Side chain choices in a nanobody against HPr

The target is HPr, a small bacterial phosphocarrier protein. The modelled binding site is a mostly helical surface where small and nonpolar residues lie among charged ones.

Target sequence: MTSRTADVMIVNKRGLHARAAAKFVGVARGFEAQLRVTRDGECADGRSIMDLLMLGAGPGISLTLTAEGADAPALVGALKALVESGFDEGE

Starting nanobody: QLQLVESGGGLVQAGGSLRLSCTASGSVEGMGWFRQGPGKEREFVAYIFWRSGKTYYADSVKGRFTISRDNAKNTLYLQMNSLKSEDTAVYYCAALEMVLGLGNLVWGKGTRVTVSS

Folding the sequences together gives this model.
Amino acid sequence: MTSRTADVMIVNKRGLHARAAAKFVGVARGFEAQLRVTRDGECADGRSIMDLLMLGAGPGISLTLTAEGADAPALVGALKALVESGFDEGE
Amino acid sequence: QLQLVESGGGLVQAGGSLRLSCTASGSVEGMGWFRQGPGKEREFVAYIFWRSGKTYYADSVKGRFTISRDNAKNTLYLQMNSLKSEDTAVYYCAALEMVLGLGNLVWGKGTRVTVSS
């Protein structure tokens, strides 16, 4: 079982809000790996929009992505790109 | 259902170049390339966000690969230069679409790239 962990930082003005979470979950559902998202000890299921929203992650907040499964490296790479882009939001 | 059609794979000598294409049948939020080499895990290669044009690359391909898009043709490209044997893989196009407010990642069938010595 392959495990991959990466830290990412929220950079868009609205943070991890409903549309951003929907994009995040949409990417995650394209992979087989299990995904957990952690903020300061609080753990969220990376495939649950509600769990992600409950993290309350605004701009400047760091999250830890932990993926386990054969495609974990691909999943983490894709999510890092999405988060670092600011969820492709202009501001 | 969103459809993705890849093309451009083939056999190329080490040090050579190749360009992959992927055409999407509908609207996308972004598109990217992934690859899976023989006996290896699938890995991220590059991604481009459709509206902004922002690009992201895996460290292993930075400086050698360039991702781009043509909005008018709804087509994604990957220009691969300075190819190495470890770049041998099936390359998959992937696209993120939003359907009724929900994200959905769609995969292409893949196109094979073989880099020979």
């Amino acid at each position: 079982m392959t495990s991959r962990t990466a830290d990412v930082m929220i950079v868009n003005k609205r943070g991890l809000h409903a549309r951003a979470a929907a994009k995040f979950v949409g990417v995650a559902r394209g992979f087989e790996a299990q995904l957990r998202v952690t903020r300061d000890g609080e753990c969220a299921d990376g495939r649950s929009i509600m769990d992600l929203l409950m993290l309350g992650a605004g701009p400047g907040i760091s999250l830890t992505l932990t993926a386990e499964g054969a495609d974990a490296p691909a999943l983490v790479g894709a999510l890092k790109a999405l988060v670092e882009s600011g969820f492709d939001e202009g501001e | 259902q969103l459809q993705l059609v890849e093309s451009g794979g083939g056999l190329v000598q080490a040090g050579g170049s190749l360009r992959l294409s992927c055409t999407a049948s509908g609207s996308v939020e972004g598109m990217g390339w992934f690859r899976q080499g023989p006996g290896k895990e699938r890995e991220f290669v590059a991604y481009i966000f459709w509206r902004s044009g922002k690009t992201y690359y895996a460290d292993s391909v930075k400086g050698r690969f360039t991702i781009s898009r043509d909005n008018a043709k709804n087509t994604l490209y990957l220009q691969m230069n300075s190819l190495k044997s470890e770049d041998t893989a099936v390359y998959y196009c992937a696209a993120l679409e939003m359907v009724l407010g929900l994200g959905n990642l769609v995969w292409g069938k893949g196109t094979r790239v073989t880099v020979s010595s």

All structures and outcomes here are computed rather than measured, with each effect judged by comparing predicted interfaces. Numbering runs sequentially along each chain and follows no antibody scheme. Every substitution is in the binder, and each variant is built from and compared with the reference, the best design so far, initially the starting nanobody.

What's the verdict on p.Glu29Tyr with p.Gly103Met? Binder Glu29 forms a salt bridge with target Lys23, and Gly103 grazes target Ala22 and Gly26.

Result: Unfavourable, with much weaker predicted binding. No reliable pose emerges. Losing the charge pair or adding bulk in place of glycine could be responsible.

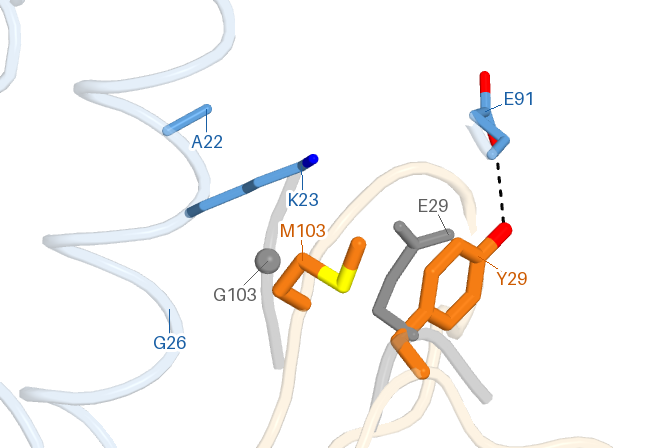
Substitutions p.Glu29Tyr and p.Gly103Met, with old side chains in gray, new ones in orange, and target Ala22, Lys23, Gly26 and Glu91 in blue. Only one of the repeated predictions is pictured each time, with dashes for its possible hydrogen bonds; the text counts only contacts that most of the models share.

What are p.Phe49Asn and p.Leu105Met likely to do to binding? Phe49 rests against target Ala81, Leu82, Ser85 and Asp88. Leu105 contacts target Val27, Gly30 and Phe31, and shares a backbone-to-backbone hydrogen bond with Gly26.

Result: Likely diminish it, the model predicts. The binder's placement becomes uncertain. A small polar asparagine may cover the helix poorly, though either substitution could contribute.

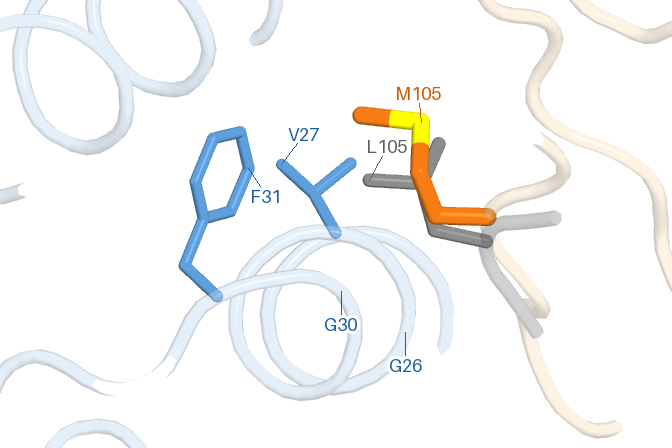
Substitution p.Leu105Met with target Gly26, Val27, Gly30 and Phe31.

Do p.Thr55Lys and p.Leu105Arg push predicted affinity up or down? Thr55 has no consistent target contact, while Leu105 lies on target Val27, Gly30 and Phe31.

Result: Down sharply, in the prediction, with no dependable pose. A charge on that nonpolar patch is a plausible cause, but the two substitutions cannot be separated.

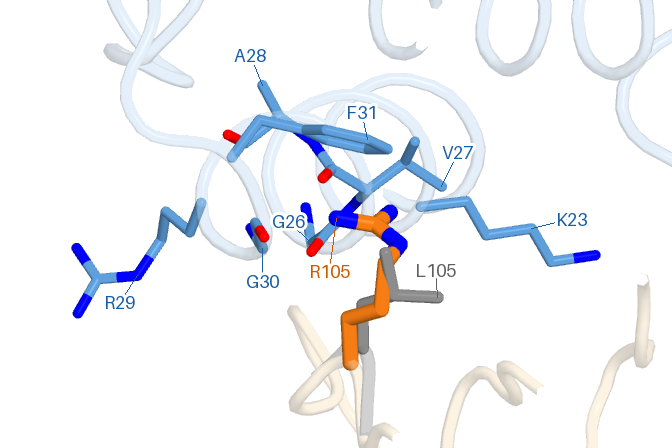
Substitution p.Leu105Arg, overlaid on the reference pose, near target Gly26, Val27, Gly30 and Phe31.

What's the verdict on p.Met98Tyr with p.Gly103Leu? Met98 leans on target Lys23, and Gly103 just reaches target Ala22 and Gly26.

Result: Unfavourable, with far weaker computed binding. The model cannot place the binder with confidence. Both residues grow, so either might crowd the helix.

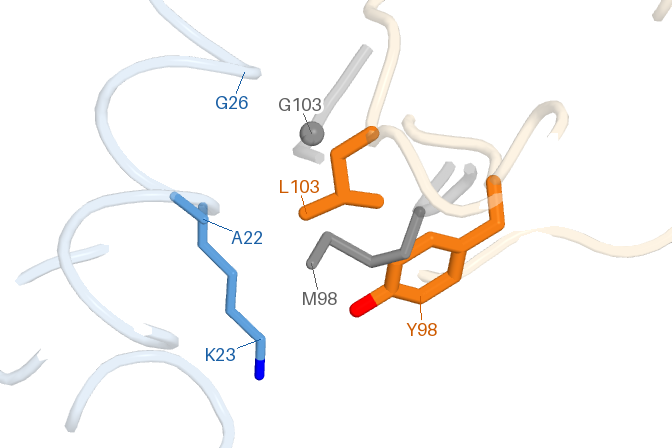
Substitutions p.Met98Tyr and p.Gly103Leu beside target Ala22, Lys23 and Gly26.

What's p.Leu96Met likely to do to binding? Leu96 nestles against target Lys23, Gly26 and Val27.

Result: Greatly diminish it, according to the prediction, which yields no trustworthy pose. Methionine is also nonpolar and similar in size, suggesting that leucine's branched shape matters.

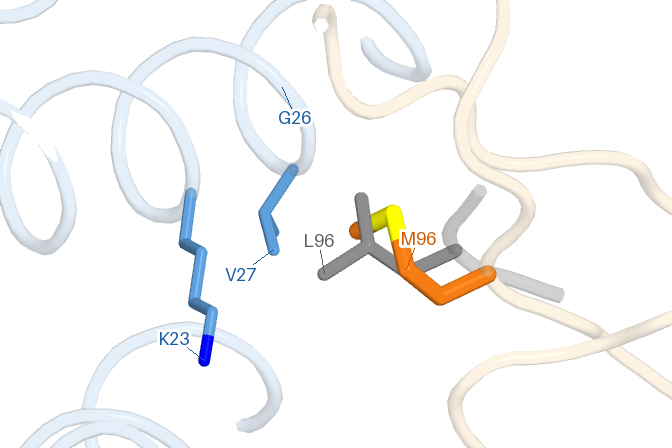
Substitution p.Leu96Met with target Lys23, Gly26 and Val27.

Does p.Tyr56Glu push modelled affinity up or down? Tyr56 lies across target Ala81, Glu84 and Ser85, hydrogen bonding to the backbone of the last two.

Result: Far down in the model, and the pose is unresolved. Glutamate lacks both the ring and its hydroxyl donor, and may also be repelled by target Glu84.

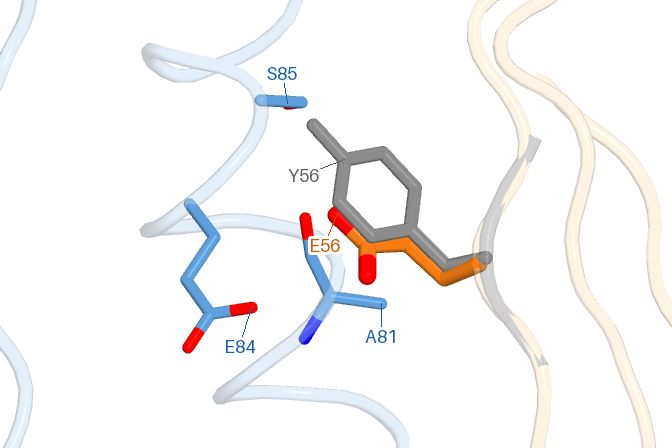
Substitution p.Tyr56Glu, overlaid on the reference pose, with target Ala81, Glu84 and Ser85.

What's the verdict on p.Val28Thr with p.Ser52Thr? Val28 makes no lasting target contact, and Ser52 hydrogen bonds to target Asp88.

Result: Favourable: predicted binding improves, and this variant becomes the reference. Thr52 keeps the bond to target Asp88 and adds packing and a backbone hydrogen bond there. Binder Arg51 also gains a backbone hydrogen bond to that aspartate, and binder Met98 reaches target Ala22. Thr28 still has no steady contact. The extra methyl of Thr52 may settle its loop against the target, although neither substitution is tested alone.

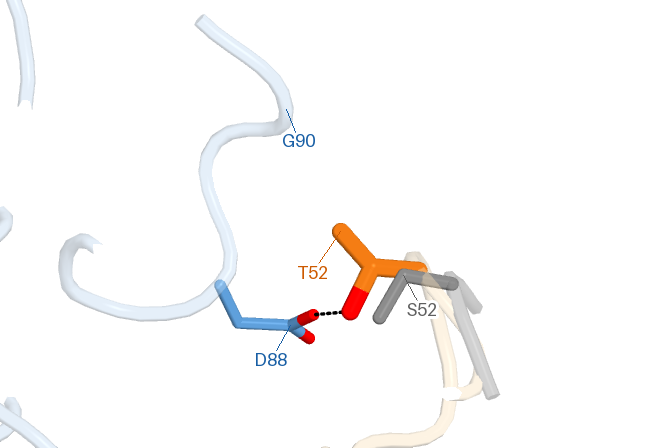
Substitution p.Ser52Thr near target Asp88 and Gly90.

What's p.Met98Phe likely to do to binding? Met98 now touches target Ala22 and Lys23.

Result: Diminish it greatly, by the model's estimate. Phe98 keeps both contacts and adds target Arg19, while binder Gly103 gains a backbone hydrogen bond to target Arg29. These added contacts do not explain the decline. Perhaps a flexible chain fits here better than a rigid ring.

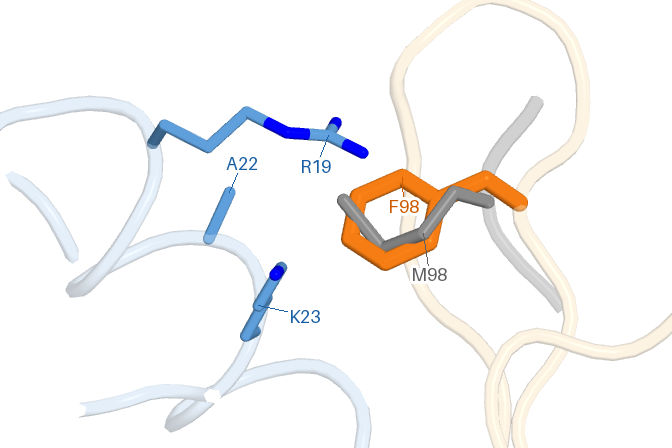
Substitution p.Met98Phe with target Arg19, Ala22 and Lys23.

Does p.Trp50Val move predicted affinity up or down? Trp50 only brushes target Asp88.

Result: Up, in the prediction, so Val50 joins the reference. It touches target Asp88 just as lightly, leaving the gain unexplained by contacts.

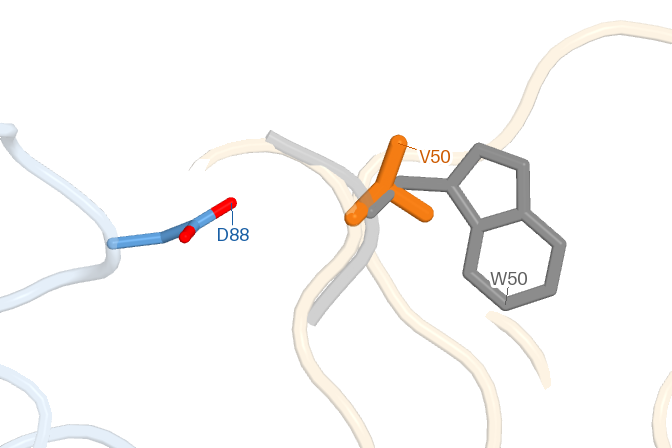
Substitution p.Trp50Val beside target Asp88.

What's the verdict on p.Leu96Tyr? The leucine sits against target Lys23, Gly26 and Val27.

Result: Unfavourable, with much weaker modelled binding and no convincing pose. A long ring with a polar tip probably cannot fit the space that leucine fills.

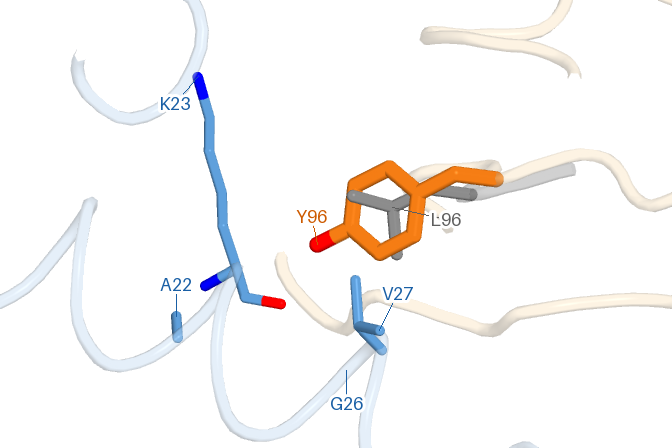
Substitution p.Leu96Tyr with target Ala22, Lys23, Gly26 and Val27.

What's p.Leu105Phe likely to do to binding? In the current reference, Leu105 touches target Gly30 and Phe31, and its backbone bonds to that of target Gly26.

Result: Enhance it greatly, the model predicts, and Phe105 is carried forward. It preserves those interactions and also reaches target Val27. Binder Asn104 gains a hydrogen bond to target Arg29. Two contacts present in the previous reference disappear: a salt bridge from binder Glu29 to target Arg19, and packing of binder Arg51 against target Glu89. The broader ring probably covers the nonpolar patch more fully, helped by the absence of a side chain on target Gly30.

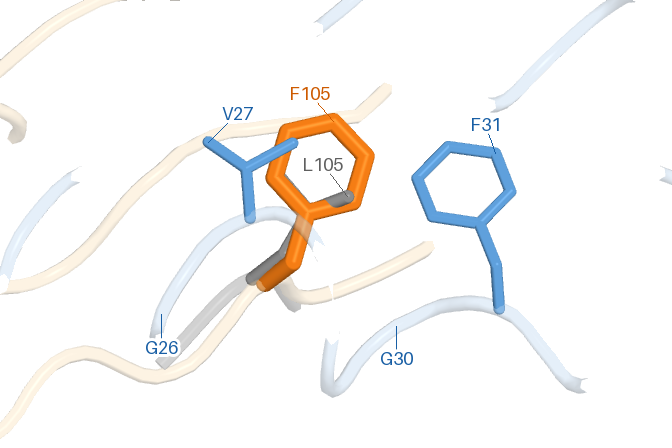
Substitution p.Leu105Phe with target Gly26, Val27, Gly30 and Phe31.

Does p.Glu29Lys push computed affinity up or down? Binder Glu29 pairs with target Lys23 but also lies near the like charge of target Asp88.

Result: Down, as computed. The binder adopts a different pose, with Lys29 forming a salt bridge to target Glu32. Reversing the charge probably sacrifices an attraction to target Lys23 that helps orient the binder.

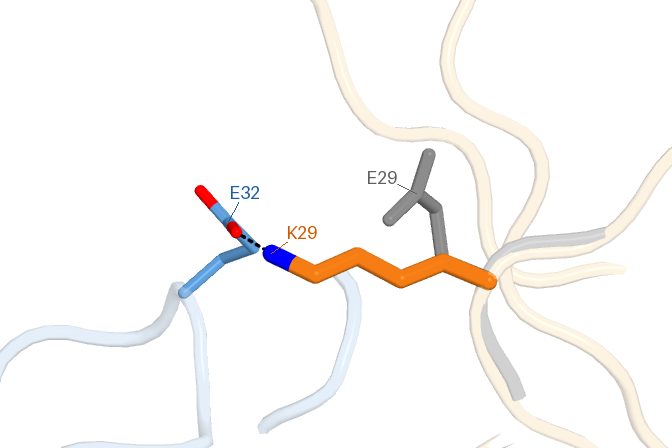
Substitution p.Glu29Lys with target Glu32, the reference binder overlaid on the variant's pose.

What's the verdict on p.Phe49His with p.Leu96Asp? Phe49 covers target Ala81, Leu82, Ser85 and Asp88, while Leu96 meets target Lys23, Gly26 and Val27.

Result: Unfavourable, with far weaker expected binding. No credible pose is found. Both substitutions put polar groups into hydrophobic packing positions, where shedding water is probably costly, but their separate effects are unknown.

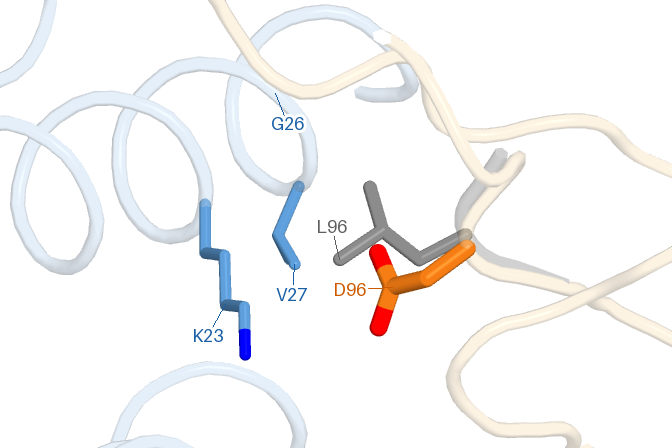
Substitution p.Leu96Asp, overlaid on the reference pose, with target Lys23, Gly26 and Val27.

What's p.Leu96Ile likely to do to binding? Leu96 spans target Lys23, Gly26 and Val27.

Result: Sharply diminish it, in the prediction. Of those partners, Ile96 retains only Val27. Binder Glu41, Phe44 and Met98 also lose packing against target Thr2, Ala78 and Ala22, respectively. Moving the branch closer to the backbone seems to disturb how the wider interface seats.

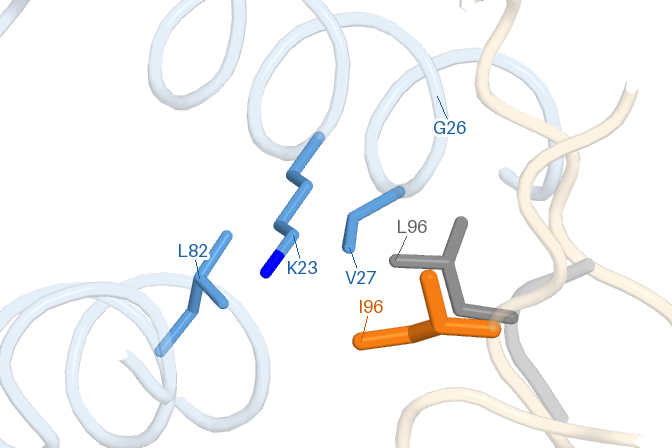
Substitution p.Leu96Ile with target Lys23, Gly26, Val27 and Leu82.

Does p.Phe49Leu send predicted affinity up or down? The ring contacts target Ala81, Leu82, Ser85 and Asp88.

Result: Down, by a large predicted margin. Leu49 holds on to target Ser85 and Asp88 only, and binder Glu41 loses its packing against target Thr2. Leucine appears too small to reach the nonpolar pair of target Ala81 and Leu82.

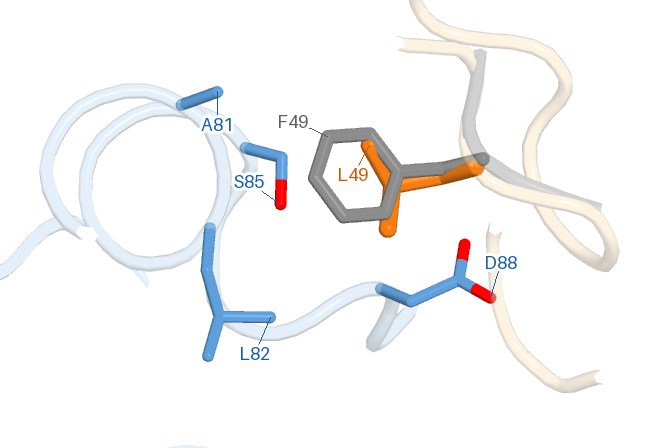
Substitution p.Phe49Leu with target Ala81, Leu82, Ser85 and Asp88.

What's the verdict on p.Asn104Phe? Asn104 hydrogen bonds to target Arg29.

Result: Neutral. Predicted binding is about the same, and the reference keeps Asn104. Phe104 merely skims target Gly26 and Arg29, which suggests that the lost hydrogen bond contributes little.

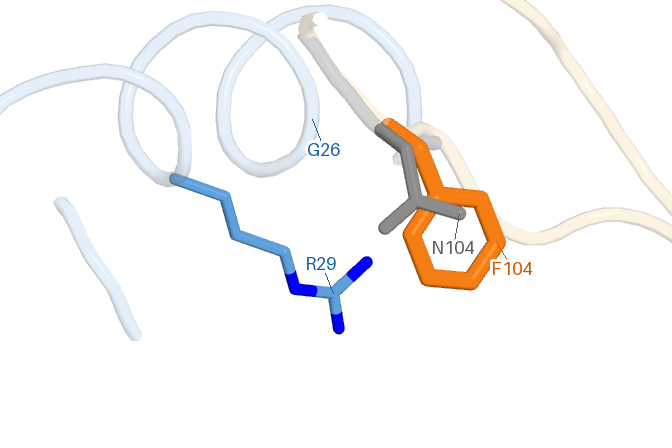
Substitution p.Asn104Phe near target Gly26 and Arg29.

What's p.Phe49Val likely to do to binding? Phe49 stretches over target Ala81, Leu82, Ser85 and Asp88.

Result: Diminish it greatly, as modelled. Val49 reaches only target Asp88. Binder Tyr47 gains contact with target Ala81 and a hydrogen bond to target Asp88, while binder Glu29 escapes that aspartate's charge and pairs with target Arg19. However, binder Phe44 loses target Ala78, and binder Arg51 loses its backbone bond to target Asp88. The gains apparently cannot replace the ring's coverage.

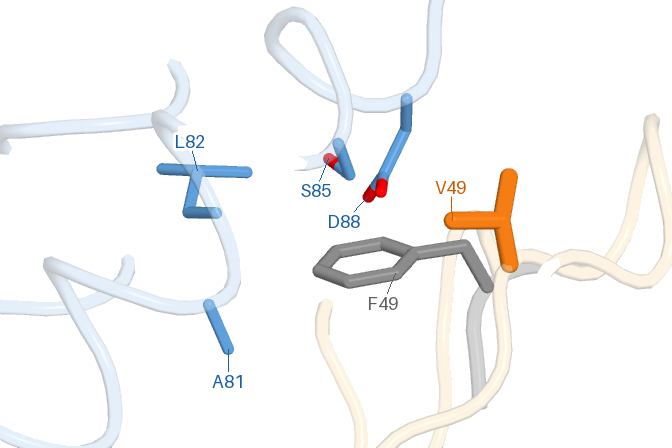
Substitution p.Phe49Val with target Ala81, Leu82, Ser85 and Asp88.

Does p.Leu96Trp push modelled affinity up or down? Leu96 is tucked against target Lys23, Gly26 and Val27.

Result: Steeply down in the model. Despite its size, Trp96 contacts only target Val27. Binder Glu29 loses its salt bridge to target Lys23, and binder Phe44 loses target Ala78 and Ala81. The bulky ring may wedge the surfaces apart.

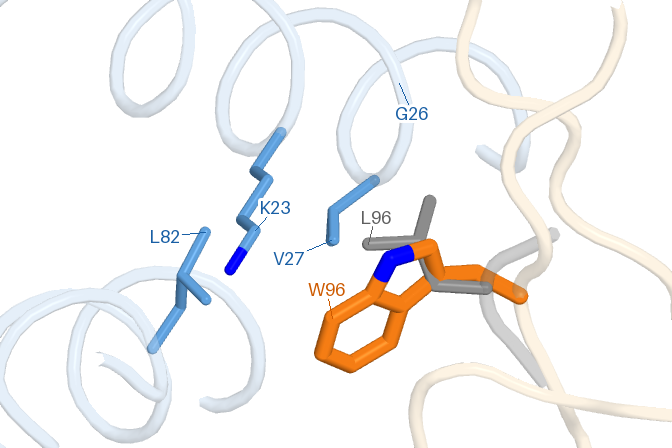
Substitution p.Leu96Trp with target Lys23, Gly26, Val27 and Leu82.

What's the verdict on p.Gly101Val? Gly101 makes glancing contact with target Ala22.

Result: Neutral. Computed binding is essentially unchanged, and the reference keeps glycine. Val101 makes the same faint contact, so its extra carbons probably find little to pack against.

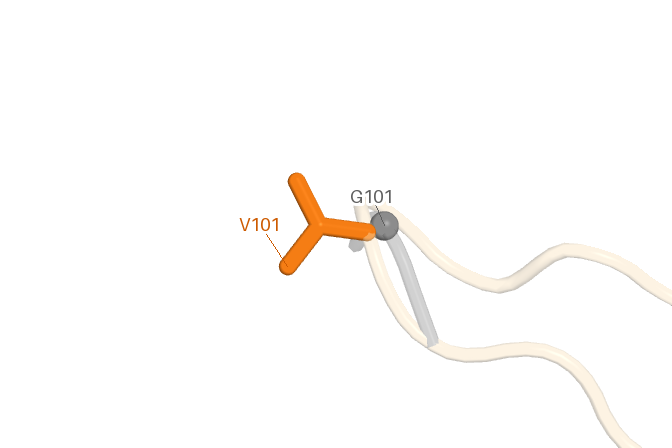
Substitution p.Gly101Val, with no target residue close enough to be drawn.

The best design overall carries p.Val28Thr, p.Trp50Val, p.Ser52Thr and p.Leu105Phe. Its interface is modelled with confidence, and its predicted binding is far better than that of the starting nanobody.

Final sequence: QLQLVESGGGLVQAGGSLRLSCTASGSTEGMGWFRQGPGKEREFVAYIFVRTGKTYYADSVKGRFTISRDNAKNTLYLQMNSLKSEDTAVYYCAALEMVLGLGNFVWGKGTRVTVSS

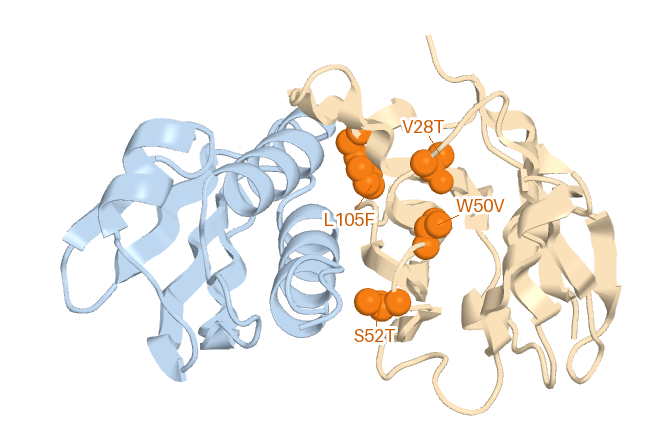
The whole final complex, with the target in pale blue, the binder in pale orange and side chains that differ from the start as orange spheres.

What does this target want from a binder? The predictions favour closely fitted hydrophobic side chains at three binder positions. At 96 they favour leucine, against target Lys23, Gly26 and Val27, where even isoleucine and methionine fare much worse. At 49, phenylalanine reaches target Ala81 and Leu82, which smaller aliphatic residues miss. At 105, phenylalanine improves greatly on leucine over target Val27, Gly30 and Phe31. Binder Phe34, Phe44 and Trp107 add further aromatic packing, though no variant tests them.

Around this core, the predictions favour binder Tyr56 bonding to the backbone of target Glu84 and Ser85, along with a flexible Met98 and an acidic Glu29 beside target Lys23. Binder Thr52 offers a hydroxyl and packing to target Asp88, but its benefit is seen only together with binder Thr28. Valine is preferred to tryptophan at binder position 50 for reasons the contacts leave open, and positions 101 and 104 each tolerate the one larger residue tried.

The predictions argue against reshaping binder Leu96, shrinking Phe49, putting a ring at 98, reversing the charge at 29 or placing charges at the packing positions. On this surface, a matching shape appears to matter more than extra bulk or extra contacts.